# Sequence variants of a minibinder against molybdopterin-guanine dinucleotide biosynthesis protein A

The target was molybdopterin-guanine dinucleotide biosynthesis protein A from Actinomycetaceae.

Target sequence: MVHTAIILAGGTARRLGGVSKPDYNVAGRRLLDIVLDELDMHNVPAERVVVVGPPTLSVPTGVRRVLEDPPYGGPLAGIGAGVDCLDLADSDLVAFGTCDAPLASRMYSQLVEAVNNDPTSDGAAPVTADAEHWIQYMHGVYRFGVLKNLVTERDRPFRSAFRHLNVATVSDCSNWCIDVDTPDDAYRLAEMLA

Starting binder sequence: QDYEGLDAAELYKALDAIYEAMLKDPDNAEAYLAEFKALYEVFMALGGLTERQKILANSLLYEITQEYKEIMAKLAGRNGLNQ

Co-folded model of the target and the binder:
Amino acid sequence: MVHTAIILAGGTARRLGGVSKPDYNVAGRRLLDIVLDELDMHNVPAERVVVVGPPTLSVPTGVRRVLEDPPYGGPLAGIGAGVDCLDLADSDLVAFGTCDAPLASRMYSQLVEAVNNDPTSDGAAPVTADAEHWIQYMHGVYRFGVLKNLVTERDRPFRSAFRHLNVATVSDCSNWCIDVDTPDDAYRLAEMLA
Amino acid sequence: QDYEGLDAAELYKALDAIYEAMLKDPDNAEAYLAEFKALYEVFMALGGLTERQKILANSLLYEITQEYKEIMAKLAGRNGLNQ
Repeated sequence: MVHTAIILAGGTARRLGGVSKPDYNVAGRRLLDIVLDELDMHNVPAERVVVVGPPTLSVPTGVRRVLEDPPYGGPLAGIGAGVDCLDLADSDLVAFGTCDAPLASRMYSQLVEAVNNDPTSDGAAPVTADAEHWIQYMHGVYRFGVLKNLVTERDRPFRSAFRHLNVATVSDCSNWCIDVDTPDDAYRLAEMLA
Repeated sequence: QDYEGLDAAELYKALDAIYEAMLKDPDNAEAYLAEFKALYEVFMALGGLTERQKILANSLLYEITQEYKEIMAKLAGRNGLNQ
């Protein structure tokens, strides 16, 4: 089971009118609130969510908000800030996510199964179902003992910390990890939620 | 000659080394990406690749391509600065 989720929520939705991405509304709900509702439905309640975002971002009661210092260090530094505020057992599973992909927690049961089926794995991550078949480390589930030792430098590509890890892969056949970057993406998300 | 007898693990290490070199020397990013793509084709032409090996190489290609775009955007910003 995923114990804690760390959600990157610091982006600006330039192609969605330049608003804060987590505050962008789809079907009357903020993207961040959709993410939090989906996490709760997949057994990660507000008290076990860490949101990485600016101090001006409104988060519900129970959600912990953090930010890398100094800010704007890139997603890897942001994940580092999230991990640094946790005190979990080495075997506890921690999920990563973004407001860009609000349905990604629907993959959690498959990712947890993949981790549990391979005791030598450091975690599990989705693979895109398209012809490119690339690993979405940003939506993976990882053992906390591995994350404690992860090198989370500023201004480094997110994947640079993960390519040396033993990460099991799970095909995202339902495209749960799809990004919301454009109004057409937002429209599609609203239809999937209806 | 340099690729003769190399297995998938050795070629993957070479791909990873090119990517790391690009991160350390971004002013030459175009040359590193070209070298990477050439070696990627050699890797993908190997017989007997597992699905995991293919996925790892594809992920590295995706990653270096995204980083290349980031580097080019920064360099374009420097060339377009205030003029």

All structures and binding outcomes described here were computational predictions, not measurements.

Round 1. The mutation D16W, in helix 1 of the binder, lowered predicted affinity relative to the starting design, which remained the baseline. A small acid became a bulky aromatic, but neither design could be placed reliably on the target, so no contact explained the loss.

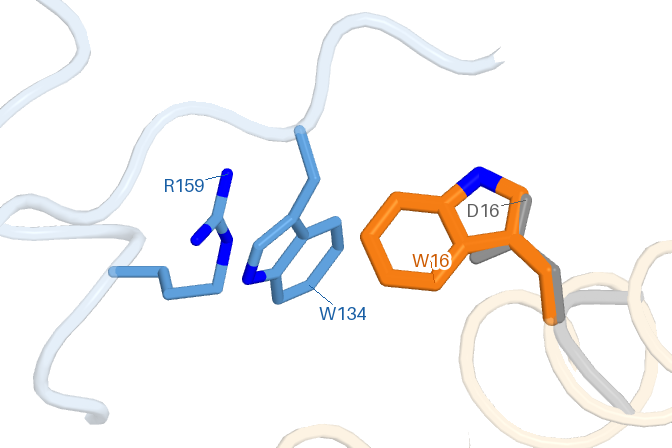
D16W near target W134 and R159, with the old binder laid onto the new pose, the old side chain in gray, the new one in orange and target residues in blue. Each close-up shows one of several predicted models, with close polar atoms joined by dashes; the text counts only contacts that most of the models share.

Round 2. E20N+L23M, also in helix 1, was computed to be unfavorable. The pair removed a negative charge and exchanged a branched hydrophobic side chain for a more flexible one. The binding mode stayed uncertain, and the two effects could not be separated.

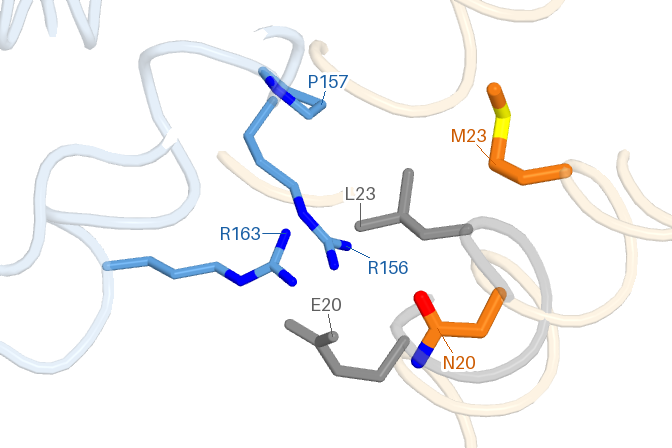
E20N+L23M with target R156, P157 and R163.

Round 3. Computed binding went down with S59Q, in helix 3. Glutamine put a longer, amide-tipped side chain in place of a small hydroxyl, but the model offered no dependable interface in which to interpret this.

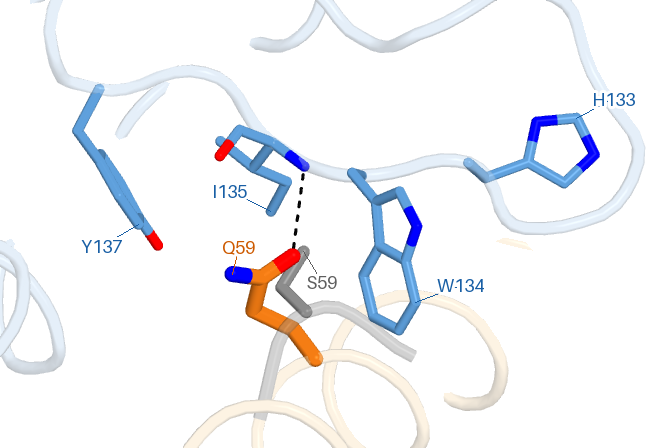
S59Q with target H133, W134, I135 and Y137.

Round 4. L23G left predicted affinity about the same and was not kept. Removing the whole side chain at no evident cost suggested that the leucine contributed little while the binder lacked a defined position on the target.

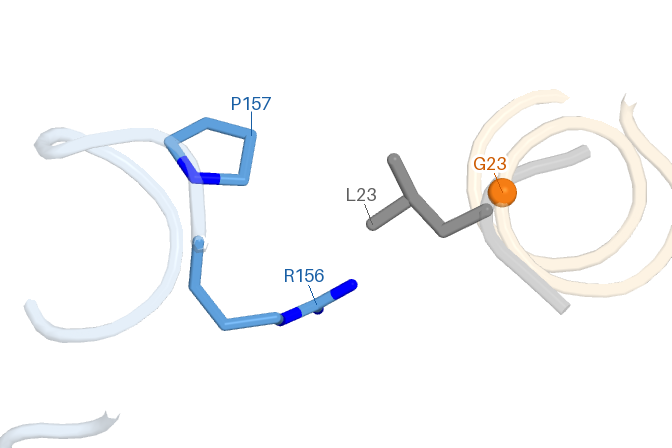
L23G with target R156 and P157.

Round 5. E20W was expected to reduce affinity. As in round 2, the binder lost an acid at position 20, although its placement was too uncertain to distinguish the missing charge from the added bulk.

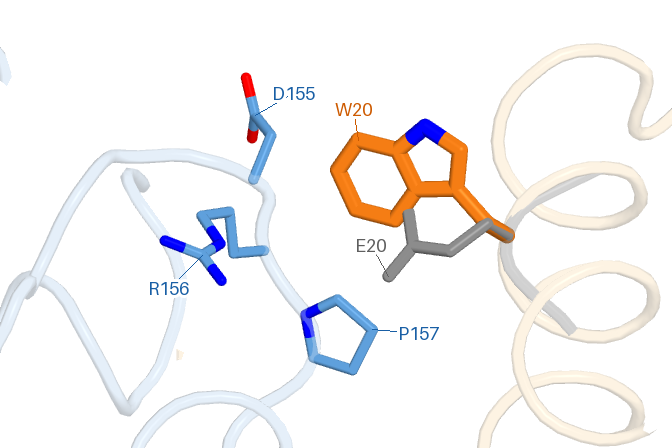
E20W with target D155, R156 and P157, the old binder superimposed on the new pose.

Round 6. Predicted affinity was lower with E67K, a charge reversal in helix 3. A preference for negative charge was one possible reading, but there were no reliable contacts to support it.

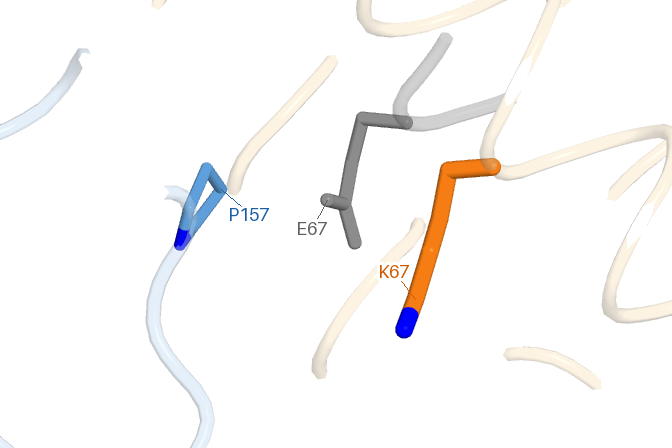
E67K with target P157.

Round 7. The helix 3 pair I55P+E67L was computed to be unfavorable. Proline tends to disrupt helices, and leucine removed the charge at position 67. Either could have mattered, and the complex remained poorly defined.

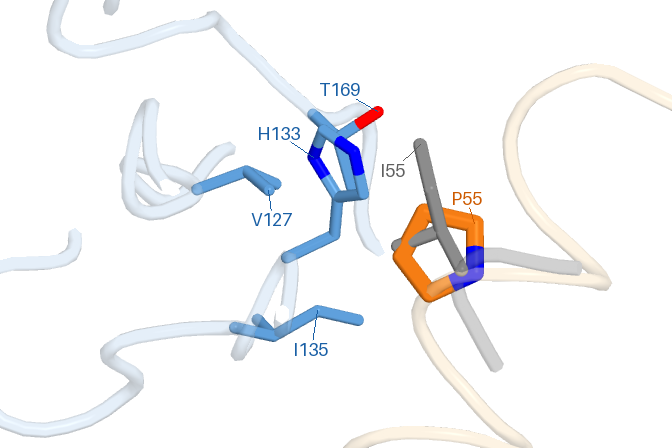
I55P with target V127, H133, I135 and T169.

Round 8. D16E+Y19E made little difference to computed binding. Lengthening one acid in helix 1 and replacing an aromatic ring with another acid still produced no settled binding mode. The starting design stayed as the baseline.

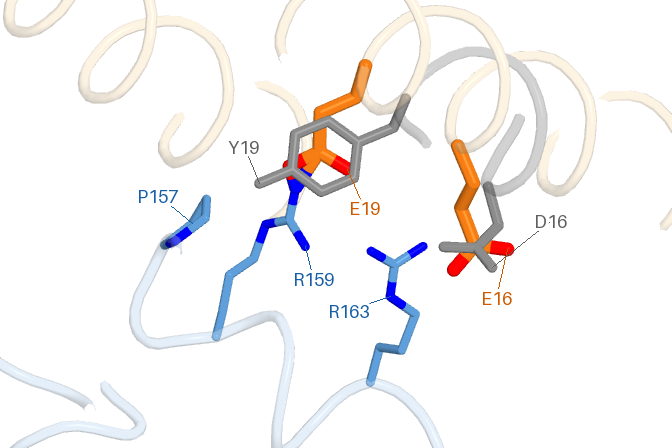
D16E+Y19E with target P157, R159 and R163.

Round 9. Predicted affinity was higher with S59T, which became the baseline. The binder now had a well-defined position, in which its T59 hydrogen-bonded to the backbone of target I135 and rested against target Y137. Threonine retains the short-reach hydroxyl of serine and adds a methyl group. The site therefore appeared to suit a compact polar residue with some nonpolar surface, which would also account for the poorer result with glutamine in round 3.

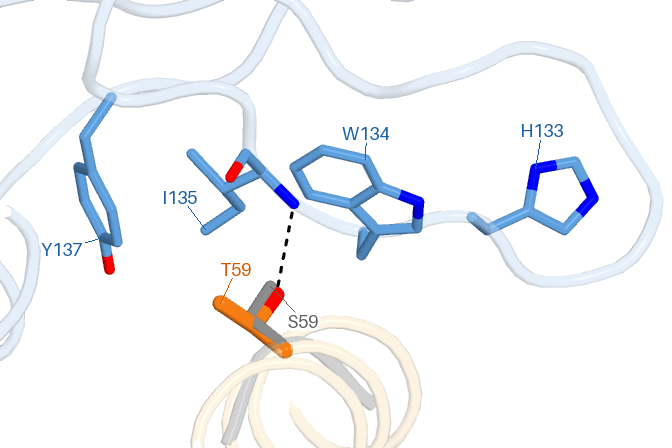
S59T with target H133, W134, I135 and Y137.

Round 10. With R52H, in helix 3, computed binding was essentially unchanged, and arginine was retained. Binder R52 had hydrogen-bonded to the backbone of target V167, in a strand, whereas histidine only grazed target T169. That hydrogen bond thus seemed to contribute little on balance.

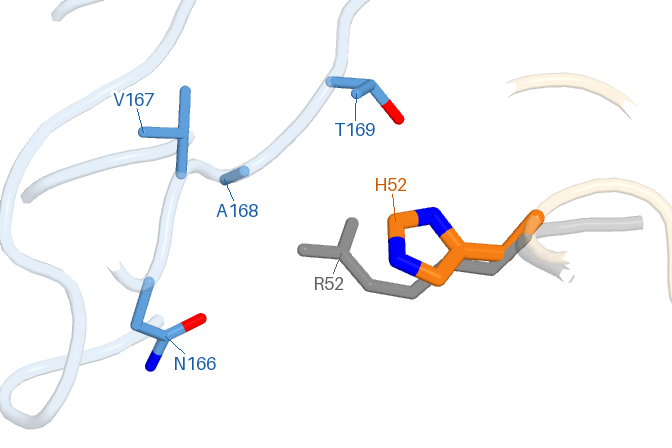
R52H with target N166, V167, A168 and T169.

Round 11. E63S, in helix 3, was expected to enhance affinity greatly and was carried forward with S59T. Both glutamate and serine lay against target R159, the glutamate forming no salt bridge despite its complementary charge. The gains appeared elsewhere: binder Y19 now packed against target S160 and hydrogen-bonded to its backbone, and binder Q66 met target R159. The smaller side chain may have let helices 1 and 3 settle more closely against this target helix.

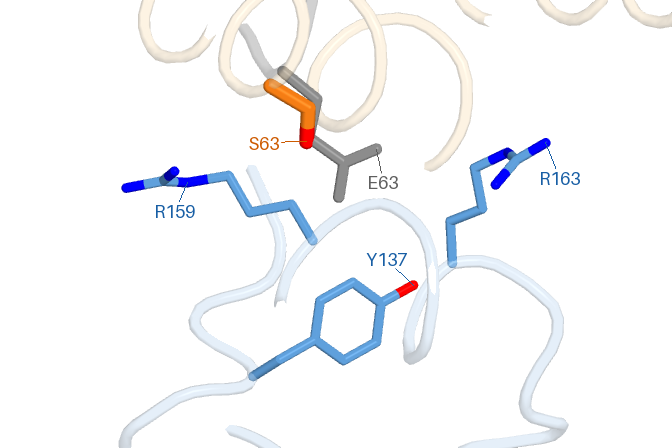
E63S with target Y137, R159 and R163.

Round 12. Computed binding went down sharply with E70V, further along helix 3. Binder E70 had formed a salt bridge with target R159, while valine made no persistent contact. The binder shifted, also losing the salt bridge from its E67 to target R159 and the hydrogen bond from its Y19 to target S160. The acid at position 70 probably helped hold the wider interface in register.

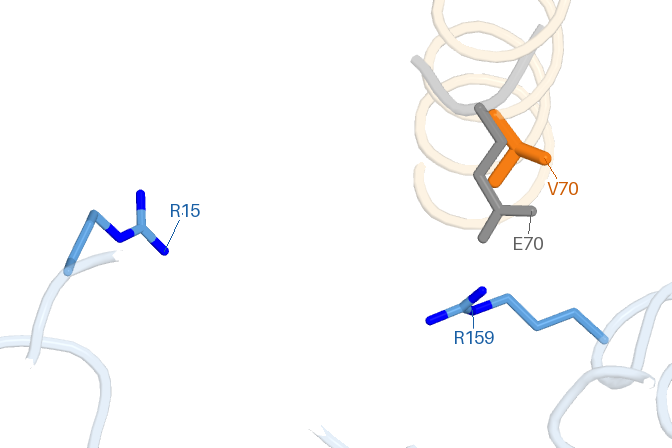
E70V with target R15 and R159.

Round 13. L56Q+Y62H, both in helix 3, lowered predicted affinity and was set aside. Glutamine lost the leucine's marginal contact with target I135, while histidine lay against target W134 as tyrosine had. The binder moved, gaining salt bridges from its D16 and E20 to target R159 and R156, respectively. Binder Y19 gave up its hydrogen bond to target S160 and its packing against target S160 and R163, meeting target P157 instead. The new contacts apparently did not compensate, but neither mutation could be blamed individually.

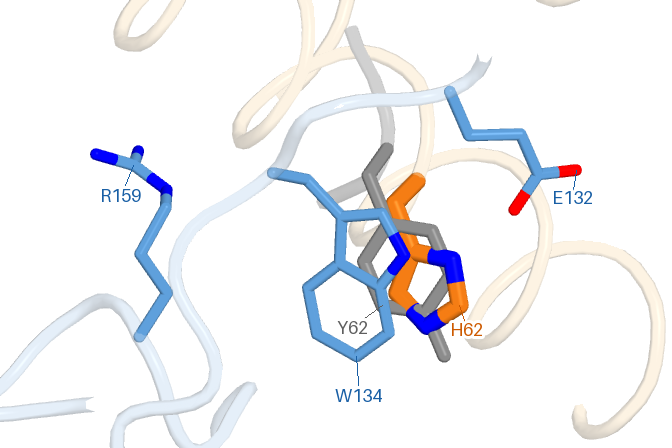
Y62H with target E132, W134 and R159.

Round 14. N58H, in helix 3, was computed to be strongly unfavorable. Like asparagine, histidine packed against the target loop residue E132 and hydrogen-bonded to its backbone, so local contacts did not explain the result. The binder was displaced, however, and its Y19 lost both interactions with target S160. Accommodating the larger ring at the loop may have pulled helix 1 out of position.

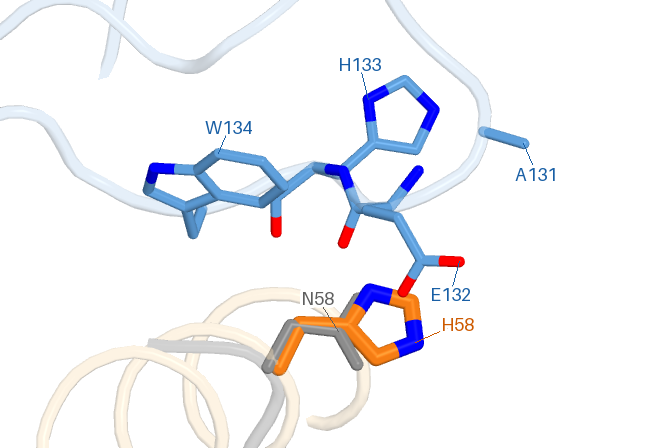
N58H with target A131, E132, H133 and W134.

Round 15. Predicted affinity was far lower with L23N. The leucine had rested on target P157, whereas asparagine hydrogen-bonded to target S160. Binder Y19 lost its own hydrogen bond and packing with that serine, and binder E20 no longer packed against target R163. The amide may have competed with Y19 while sacrificing a hydrophobic contact. Since L23G had been neutral in round 4, any benefit from leucine seemed to depend on an already organized interface.

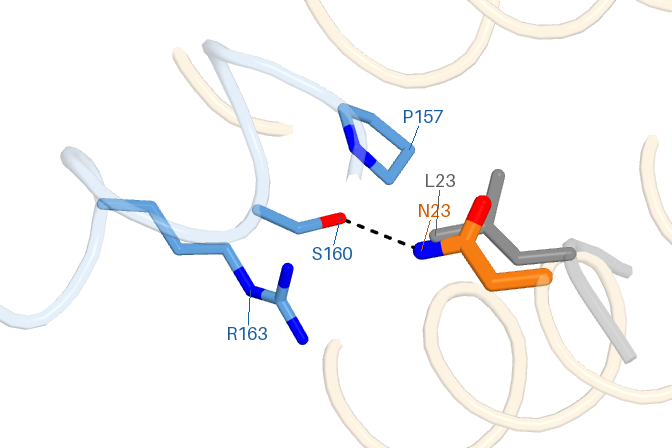
L23N with target P157, S160 and R163.

Round 16. L56I was expected to reduce affinity markedly. Binder L56 had only brushed target I135, yet with its isomer the binder could no longer be placed reliably. So slight a contact did not account for the effect. Branching closer to the backbone may have disturbed helix 3 or its packing within the binder.

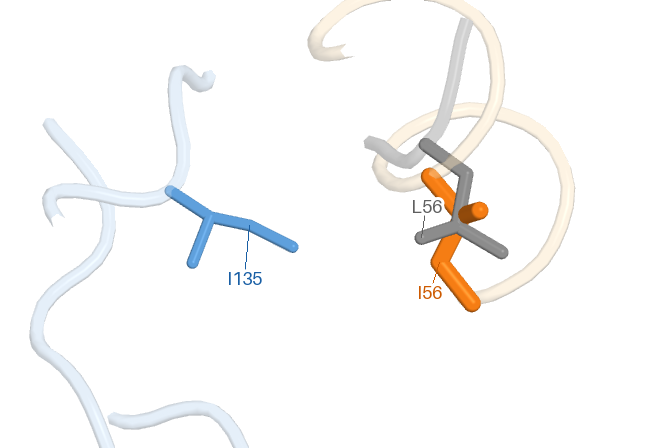
L56I with target I135.

Round 17. Computed binding went up with Y62H+E67D, and both mutations entered the baseline. Histidine preserved the packing against target W134, and aspartate preserved both the contact with target P157 and the salt bridge to target R159. In helix 1, binder D16 gained a hydrogen bond to target H164, while binder E20 ceased packing against target R163. Smaller side chains making the same contacts may have allowed a better fit, though neither was tested alone. The result also hinted that L56Q had been the liability in round 13.

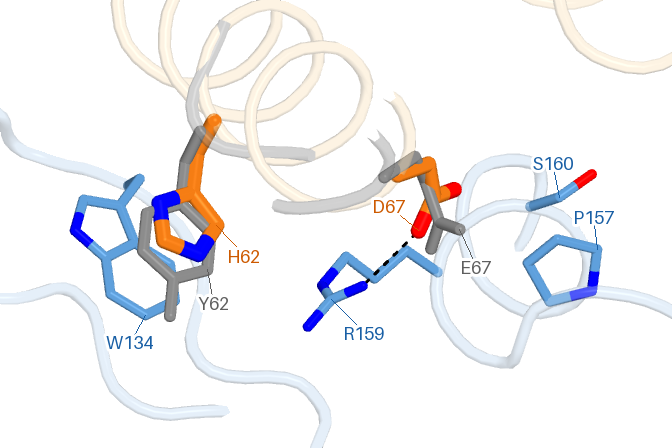
Y62H+E67D with target W134, P157, R159 and S160.

Round 18. D16P was computed to be highly unfavorable. The aspartate had formed a salt bridge with target R163 and a hydrogen bond with target H164, whereas proline merely packed against that arginine. Binder Y19 also lost its hydrogen bond to target S160 and its contact with target R163. Removal of the carboxylate was a plausible cause, consistent with D16W in round 1, and proline may also have distorted helix 1.

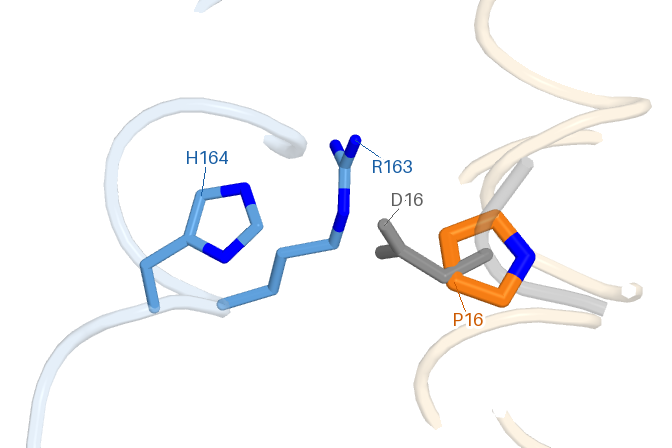
D16P with target R163 and H164.

The best design overall was that of round 17, carrying S59T+Y62H+E63S+E67D. Its predicted affinity was far higher than that of the starting design, and its interface was modelled with confidence.

Final binder sequence: QDYEGLDAAELYKALDAIYEAMLKDPDNAEAYLAEFKALYEVFMALGGLTERQKILANTLLHSITQDYKEIMAKLAGRNGLNQ

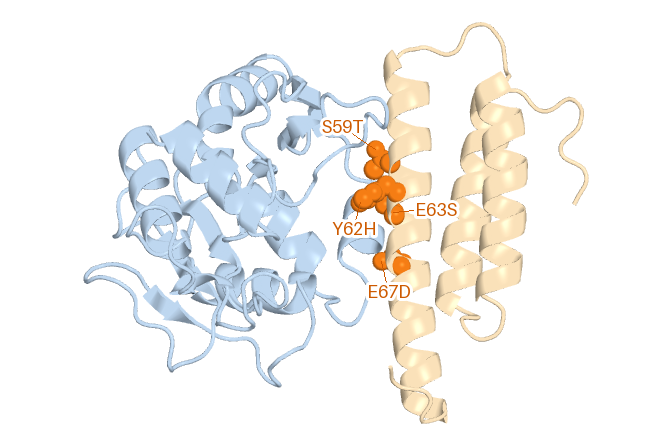
The final complex, with the target in pale blue, the binder in pale orange and the side chains that differ from the start as orange spheres.

Taken together, the predictions favored a binder that met the target's helical arginines with acids: D67 and E70 paired with target R159, and D16 and E20 with target R163. Every variant that removed one of these acids had lower predicted affinity, although some carried a second mutation or lacked a defined complex. Charge matching was not sufficient, since a small serine at binder position 63 was much preferred to glutamate. Binder L23 supplied nonpolar packing against target P157. The hydrogen bond from binder Y19 to the backbone of target S160 appeared to mark a good fit, disappearing in every unfavorable variant after round 11 that could be placed.

Along the target's loop, the predictions favored threonine at binder position 59 against target I135 and Y137, asparagine at 58 against target E132, and a ring at 62 against target W134, with histidine favorable alongside D67. Binder I55 provided hydrophobic contact with target V127 and I135, position 56 was best left as leucine, and position 52 tolerated histidine. The predictions argued against proline in the contacting helices, bulkier residues such as histidine at 58 or glutamine at 59, and asparagine at 23. Even mutations that kept or added a local hydrogen bond were computed to be unfavorable when contacts elsewhere on the interface gave way.